Mutating a minibinder against a DUF4296 domain-containing protein

The target is a DUF4296 domain-containing protein from Sphingobacterium.

Target sequence: MTHSRLLFLTFLSIALLTACEVGKKVDRTNYDHLTIEELAKGDQLIDFSDSMLMGPIDINKLTNDDAKIAKAAVYRIYSNLELKDNQYLFRVKDAEKLHLSERVFDKYVKDIEEMNAHVRKEDEMEKLEPISSEYLNSLLK

Starting binder sequence: RERARELMRAMFRLWKLILSKGSEGSEEIKREFRRLYPAASSILASSPDDDDDDDDFPFFAYLYHNLRPAYFVLLGDEEE

Folding the sequences together gives this model.
Amino acid sequence: MTHSRLLFLTFLSIALLTACEVGKKVDRTNYDHLTIEELAKGDQLIDFSDSMLMGPIDINKLTNDDAKIAKAAVYRIYSNLELKDNQYLFRVKDAEKLHLSERVFDKYVKDIEEMNAHVRKEDEMEKLEPISSEYLNSLLK
Amino acid sequence: RERARELMRAMFRLWKLILSKGSEGSEEIKREFRRLYPAASSILASSPDDDDDDDDFPFFAYLYHNLRPAYFVLLGDEEE
Repeated sequence: MTHSRLLFLTFLSIALLTACEVGKKVDRTNYDHLTIEELAKGDQLIDFSDSMLMGPIDINKLTNDDAKIAKAAVYRIYSNLELKDNQYLFRVKDAEKLHLSERVFDKYVKDIEEMNAHVRKEDEMEKLEPISSEYLNSLLK
Repeated sequence: RERARELMRAMFRLWKLILSKGSEGSEEIKREFRRLYPAASSILASSPDDDDDDDDFPFFAYLYHNLRPAYFVLLGDEEE
């Protein structure tokens, strides 16, 4: 019996109401006239929809606007990384300076730390790859 | 198991290939993605015999769930 799931769904509904102003208020019209490059290199706040933050992304539901936003966020994060001693380090570990919402920034910080942790394990003698300008430029297309 | 570890290493190398070449490596990236993903999907779909002391499965799941969306966002659909 999964009565905790019923309680969780009730709390999730309440949490969605309180978070609705943040997630739903991303002003997509400010992005419509920007290229991916202009968005990625600009200072507009980037936030994800709740579906882009939760779990595995369903590629079939990803709109062209969501892809633009995701590429721009990845560009800001990955261009802010340097490789030192086989670890990715943030040059600036500050969501506001990257113009990312805290939840988007925290998502990518966690992803980078997972990768760093993996290569630190003795069973994985893998070298991290420097992030190439070819990769970064691919995000801008 | 040892096959899962080999597959994880291959997926990690694919991730590195993406970071080094971006869309300029699209032919090689597409070939490796098509080669690796059926096996990766099969391993994740089978009942895991992983427990808390198996360090490989969390990173394997991380790669699987993040690499596929990144591939499609970066390179688009390549069904042809």

All structures and binding outcomes here are computational estimates, and none has been measured.

With Val73→Leu in the binder's third helix, binding is expected to stay level with the starting design, which remains the current lead. Val73 rests against target Lys71 and hydrogen-bonds to it through the backbone. The longer leucine also reaches target Ala67 but lacks that bond, so the trade may be even.

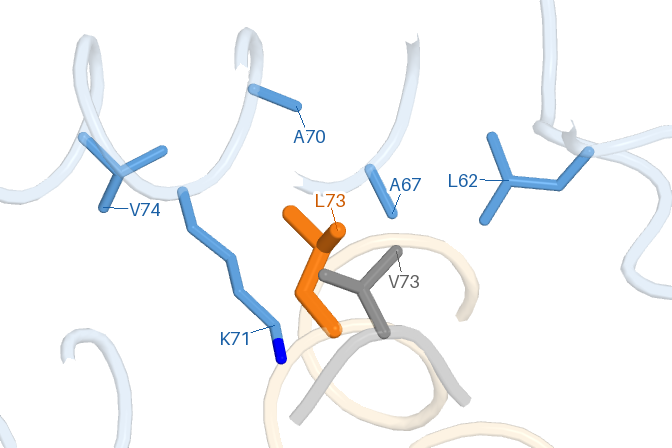
Binder Val73→Leu near target Ala67 and Lys71, with the old side chain gray, the new one orange and target residues blue. Here and below, any dashes link polar atoms that lie close in one sampled model; a bond that most other predictions lack is treated as absent in the text.

The mutant combining Asp53→Leu, Tyr62→Phe and Val73→Leu is predicted to bind more strongly, and it becomes the current lead. Loop position 53 has no steady contact in either form. In the third helix, Tyr62 hydrogen-bonds to the backbone of target Asp111; phenylalanine gives up that bond but lies against target Asp111, Glu114 and Met115. Leu73 meets target Ala67, Ala70 and Lys71, this time keeping the backbone bond. Broader nonpolar packing may explain the gain, although Leu73 alone made no clear difference.

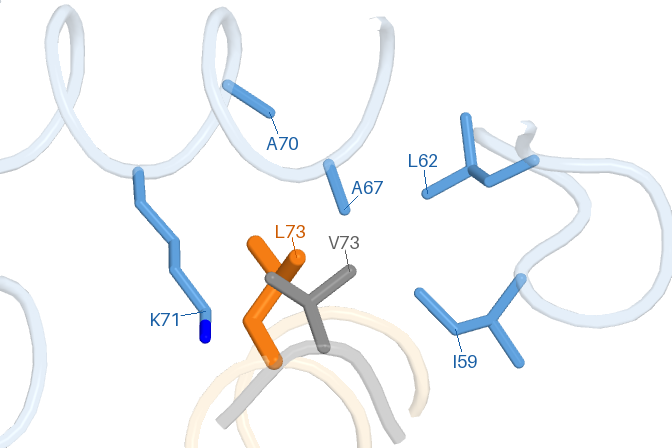
Binder Val73→Leu beside target Ala67, Ala70 and Lys71.

When Glu80→Gln is introduced, predicted binding improves, and the mutation is carried forward. This last binder residue goes from no steady contact to grazing target Ile59. Elsewhere, binder Phe72 gains packing against target Leu62. Removing a charge near a nonpolar patch could help, but so faint a contact explains little.

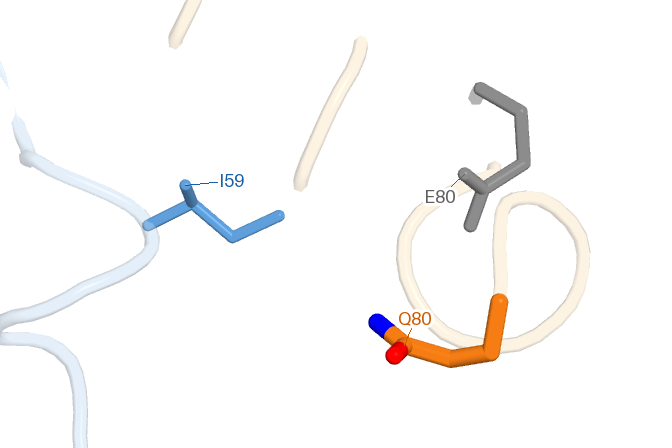
Binder Glu80→Gln near target Ile59, with the old binder laid onto the new pose.

With Ser20→Gln, Phe59→Asp and Leu73→Asn together, predicted binding suffers badly, and the current lead stays. No reliable pose emerges, so only the old contacts can guide us. Ser20, in the first helix, bonds through its backbone to target Ser132. Phe59, in the third, covers target Glu114, Met115 and His118, and Leu73 sits against the target's alanines. Replacing both hydrophobic side chains with polar ones, including an acid near a glutamate, is a plausible cause.

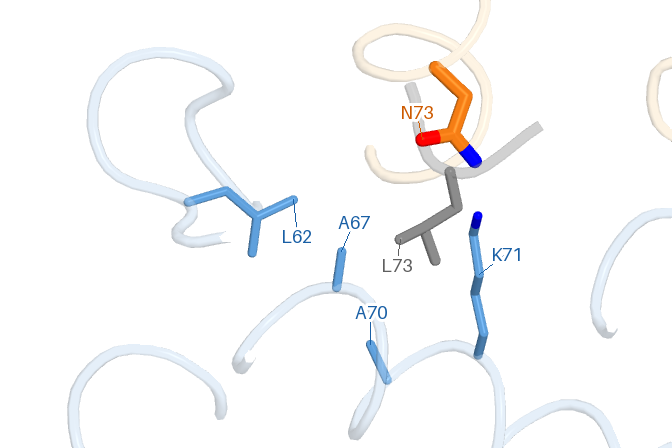
Binder Leu73→Asn near target Ala67, Ala70 and Lys71, with the mutant laid onto the earlier design's pose.

Once Arg9→His and Phe72→Tyr are made, binding is expected to match the current lead, and neither is kept. Position 9, in the first helix, only brushes target Glu126 before and target Glu124 and Glu126 after. Tyr72 lies on target Ile59 and Leu62 just as phenylalanine does, suggesting that the ring matters more than the hydroxyl.

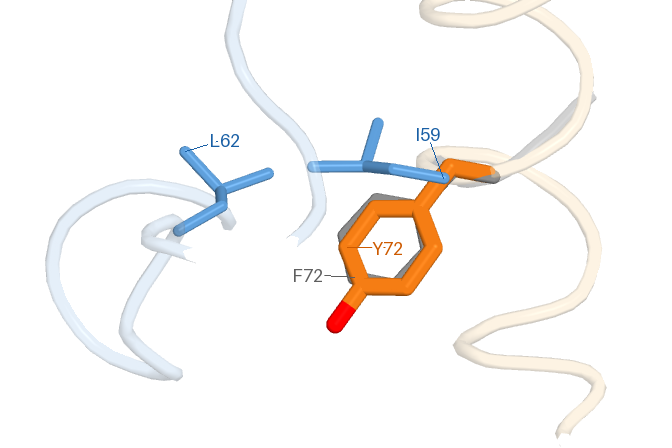
Binder Phe72→Tyr beside target Ile59 and Leu62.

The mutant with Leu19→Ala, Glu24→Pro and Phe62→Gln is predicted to bind far less strongly. It yields no trustworthy pose and is set aside. In the current lead, Leu19 of the first helix nestles among target Tyr78, Ile131 and Tyr135, a space that alanine may be too short to fill. Proline could distort the second helix where Glu24 meets target Glu134, and glutamine removes the ring beside target Met115. Any of these could be responsible.

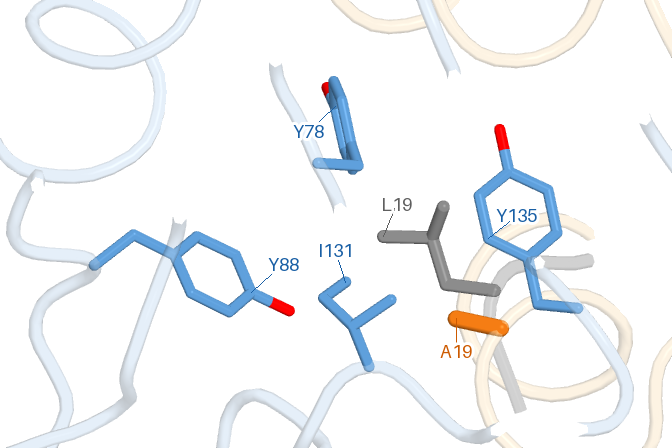
Binder Leu19→Ala among target Tyr78, Ile131 and Tyr135.

When Leu19→Lys, Ser20→Asn and Asp56→Asn are introduced, modelled binding is essentially unchanged, as is the current lead. Lys19 keeps leucine's packing and backbone bonds to target Ser132 and adds a hydrogen bond to target Tyr135. Its long carbon chain apparently stands in for leucine. Asn20 adds a hydrogen bond to target Glu129. In the third helix, Asn56 trades a salt bridge with target Lys121 for a hydrogen bond, while escaping the like charge of target Glu122.

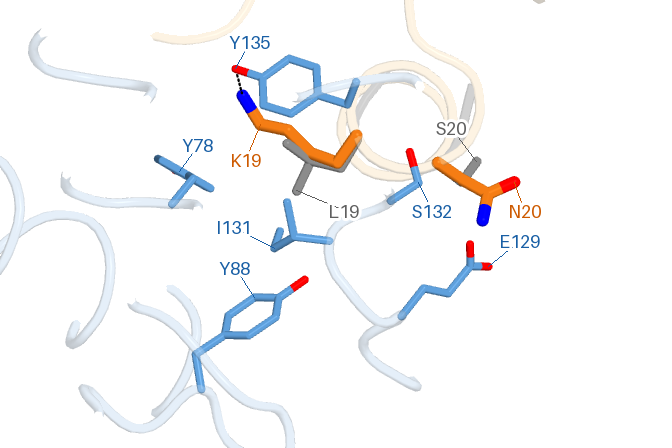
Binder Leu19→Lys and Ser20→Asn near target Tyr78, Glu129, Ser132 and Tyr135.

With Ser20→Lys and Asn66→Leu, predicted binding improves, and both enter the current lead. Lys20 retains the backbone bond to target Ser132 and now lies along target Glu129, where a positive charge should be welcome. Position 66, in the third helix, shifts from grazing target Lys107 and Asp111 to grazing target Asp111 and Met115. Binder Phe12 and Trp15 gain packing on target Met115 and Tyr78 respectively, though Phe12 loses target His118 and Val119. The credit cannot be divided between the mutations.

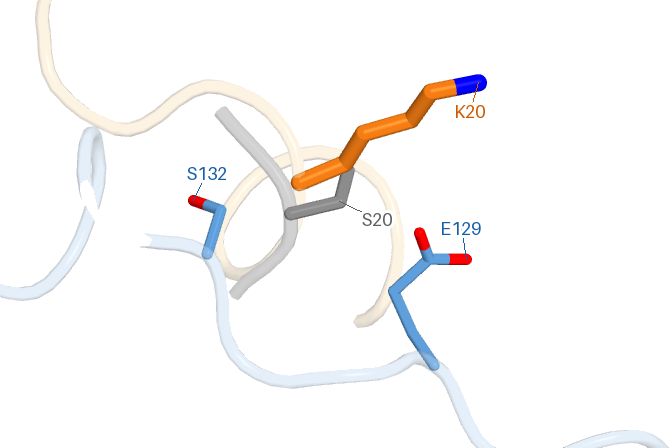
Binder Ser20→Lys beside target Glu129 and Ser132.

Once Met8→Ile, Lys16→Asn and Asp51→Pro are made, binding is expected to hold level, so the current lead stands. In the first helix, Ile8 loses methionine's faint touch on target His118. Asn16 keeps lysine's hydrogen bond to the backbone of target Lys127 and adds one to the backbone of target Glu129. Loop position 51 has no steady partner either way. An extra hydrogen bond need not bring a predicted gain.

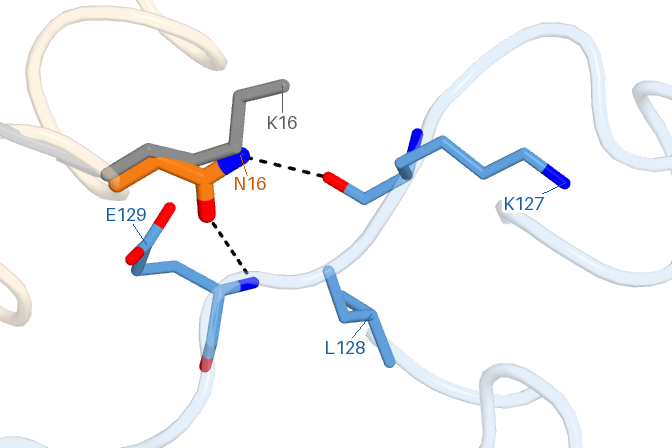
Binder Lys16→Asn beside target Lys127, Leu128 and Glu129.

The Met8→Gln mutant is predicted to bind about as strongly as the current lead and does not replace it. Both side chains merely skim target His118, so this position seems peripheral enough to accept a polar residue.

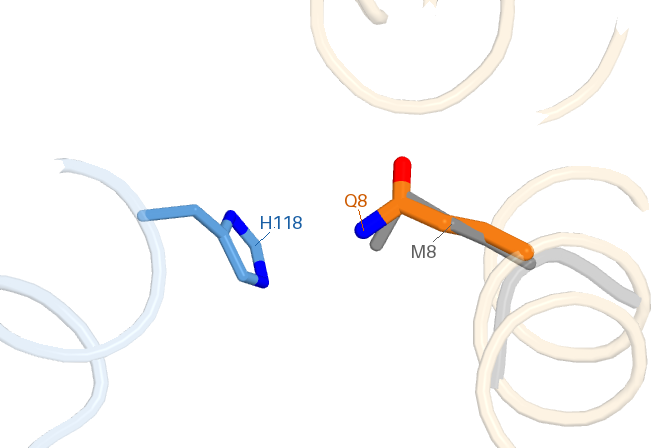
Binder Met8→Gln near target His118.

When Lys16→Arg, Ser47→Thr and His65→Val are introduced, predicted binding is greatly weakened, and the mutant is dropped. Arg16 preserves the bond to the backbone of target Lys127, and position 47, in the second helix, still has no steady contact. In the third helix, His65 rests on target Pro56, whereas valine only brushes target Lys107 and Asp111. The pose shifts, and binder Pro69 leaves target Ile57. Disturbance of this helix may be the cause, but no mutation is tested alone.

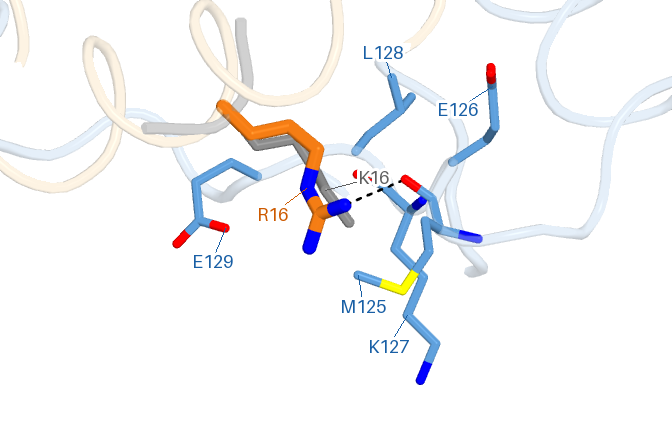
Binder Lys16→Arg beside the target's Met125 to Glu129 stretch.

With Phe57→Lys, predicted binding is unaffected, and the current lead is retained. Neither side chain at this third-helix position makes steady contact with the target, which likely explains why such a large chemical change matters so little.

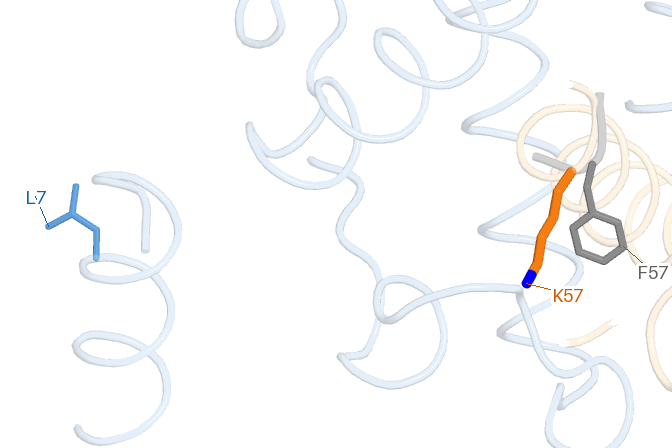
Binder Phe57→Lys, shown with target Leu7.

Once Arg1→Asp, Lys16→Asn and Pro69→Lys are made, binding is expected to increase, and this mutant becomes the current lead. Position 1 has no steady contact before or after. Asn16 again bonds to the backbone of target Lys127 and Glu129, and binder Phe12 gains target Val119 and Lys127, but the same changes accompanied a level result earlier. Position 69 moves from target Ile57 to Ile59, despite bringing a like charge near target Lys107. Removing proline may steady the third helix, though the contacts do not settle the matter.

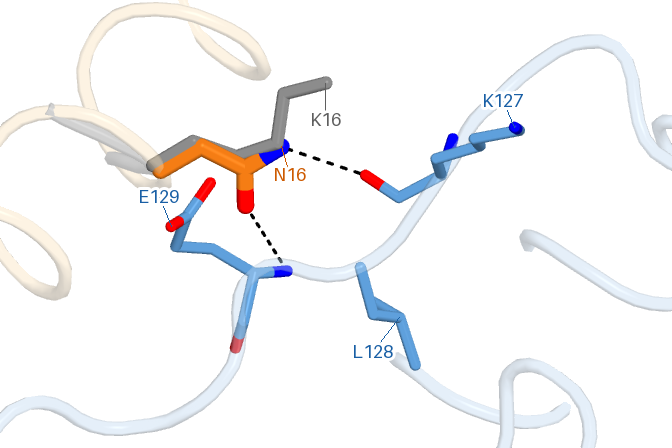
Binder Lys16→Asn next to target Lys127, Leu128 and Glu129.

The mutant with Leu17→Ala, Phe60→Leu and Leu66→Arg is predicted to bind much less strongly and is not kept. Leu66 only grazes target Tyr78, Asp111 and Met115, whereas arginine hydrogen-bonds to that tyrosine and forms a salt bridge with the aspartate. Meanwhile binder Trp15 loses target Met115. The new bonds may not repay the cost of placing a charge beside a hydrophobic patch. Alternatively, shrinking residues 17 and 60, which have no steady target contact, may loosen the binder's own helices.

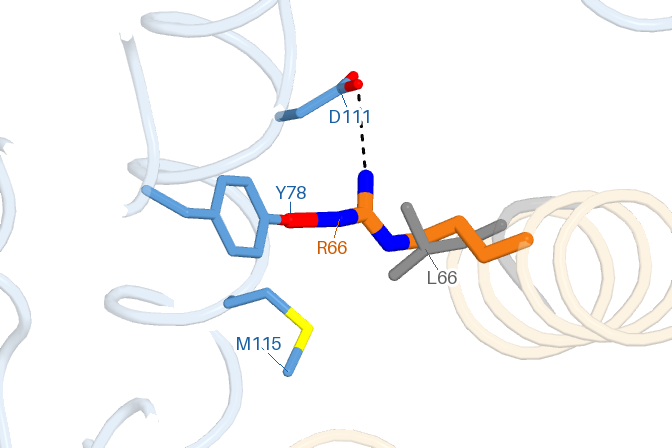
Binder Leu66→Arg among target Tyr78, Asp111 and Met115.

When Ser26→Ala, His65→Asp and Lys69→Phe are introduced, modelled binding stays about the same, and the current lead holds. Position 26, in the second helix, has no steady partner, and Asp65 skims target Pro56 as histidine now does. Phe69 removes the like charge near target Lys107 and exchanges target Ile59 for Ile57, Leu62 and Ala70. The contacts do not explain why this wider packing brings no gain.

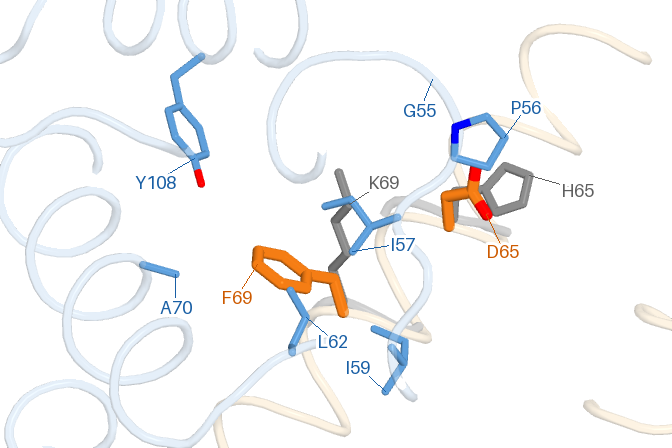
Binder Lys69→Phe and His65→Asp near target Pro56, Ile57, Leu62 and Ala70.

With Trp15→Asn, Leu19→Ile and Glu24→Arg, predicted binding suffers greatly, and the mutant is set aside. Trp15 spans target Tyr78 and Met115, while the small, polar asparagine hardly reaches the methionine. Ile19 retains leucine's contacts, and Arg24 turns a like-charge pairing with target Glu134 into a salt bridge. Yet the pose shifts, and binder Phe12 and Phe59 both lose target Met115. Loss of the tryptophan is the likeliest cause, although it is not isolated.

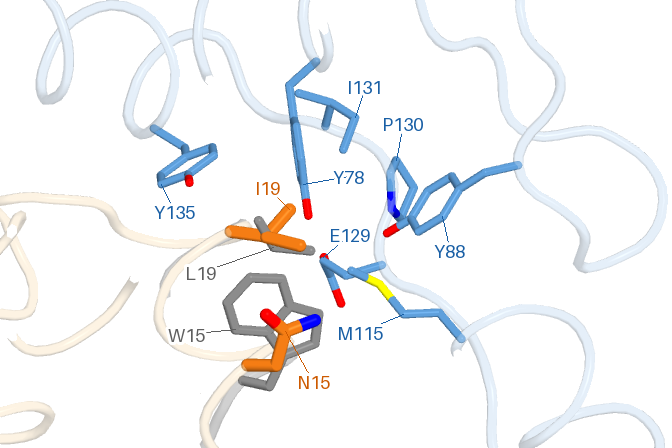
Binder Leu19→Ile and Trp15→Asn among target Tyr78, Met115, Ile131 and Tyr135.

The best design overall is therefore the current lead, which carries Arg1→Asp, Lys16→Asn, Ser20→Lys, Asp53→Leu, Tyr62→Phe, Asn66→Leu, Pro69→Lys, Val73→Leu and Glu80→Gln. It is predicted to bind far better than the starting design, with a confidently modelled interface.

Final binder sequence: DERARELMRAMFRLWNLILKKGSEGSEEIKREFRRLYPAASSILASSPDDDDLDDDFPFFAFLYHLLRKAYFLLLGDEEQ

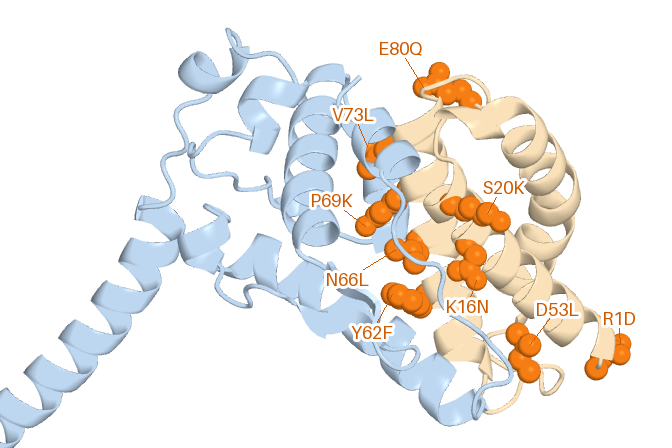
The final complex, with the target pale blue, the binder pale orange and side chains that differ from the start as orange spheres.

For this target, the predictions favor aromatic binder residues at 12, 15, 59 and 62, covering the surface around target Tyr78, Met115 and His118. They favor a long carbon chain at 19, against target Tyr78 and Tyr135, a ring at 72 on target Ile59 and Leu62, and an aliphatic residue at 73 beside target Ala67 and Lys71. At the polar edge, the favored design has Asn16 bonding to the target's backbone, Lys20 along target Glu129 and Asp56 paired with target Lys121. Binder positions 8 and 57 appear tolerant.

The predictions disfavor mutants that put alanine or short polar residues in place of the hydrophobic ones at 15, 19, 59, 62 or 73, and a new salt bridge does not appear to compensate for lost packing. They also give reason for caution with proline at 24, valine at 65 and arginine at 66, though all these warnings rest on combined mutations.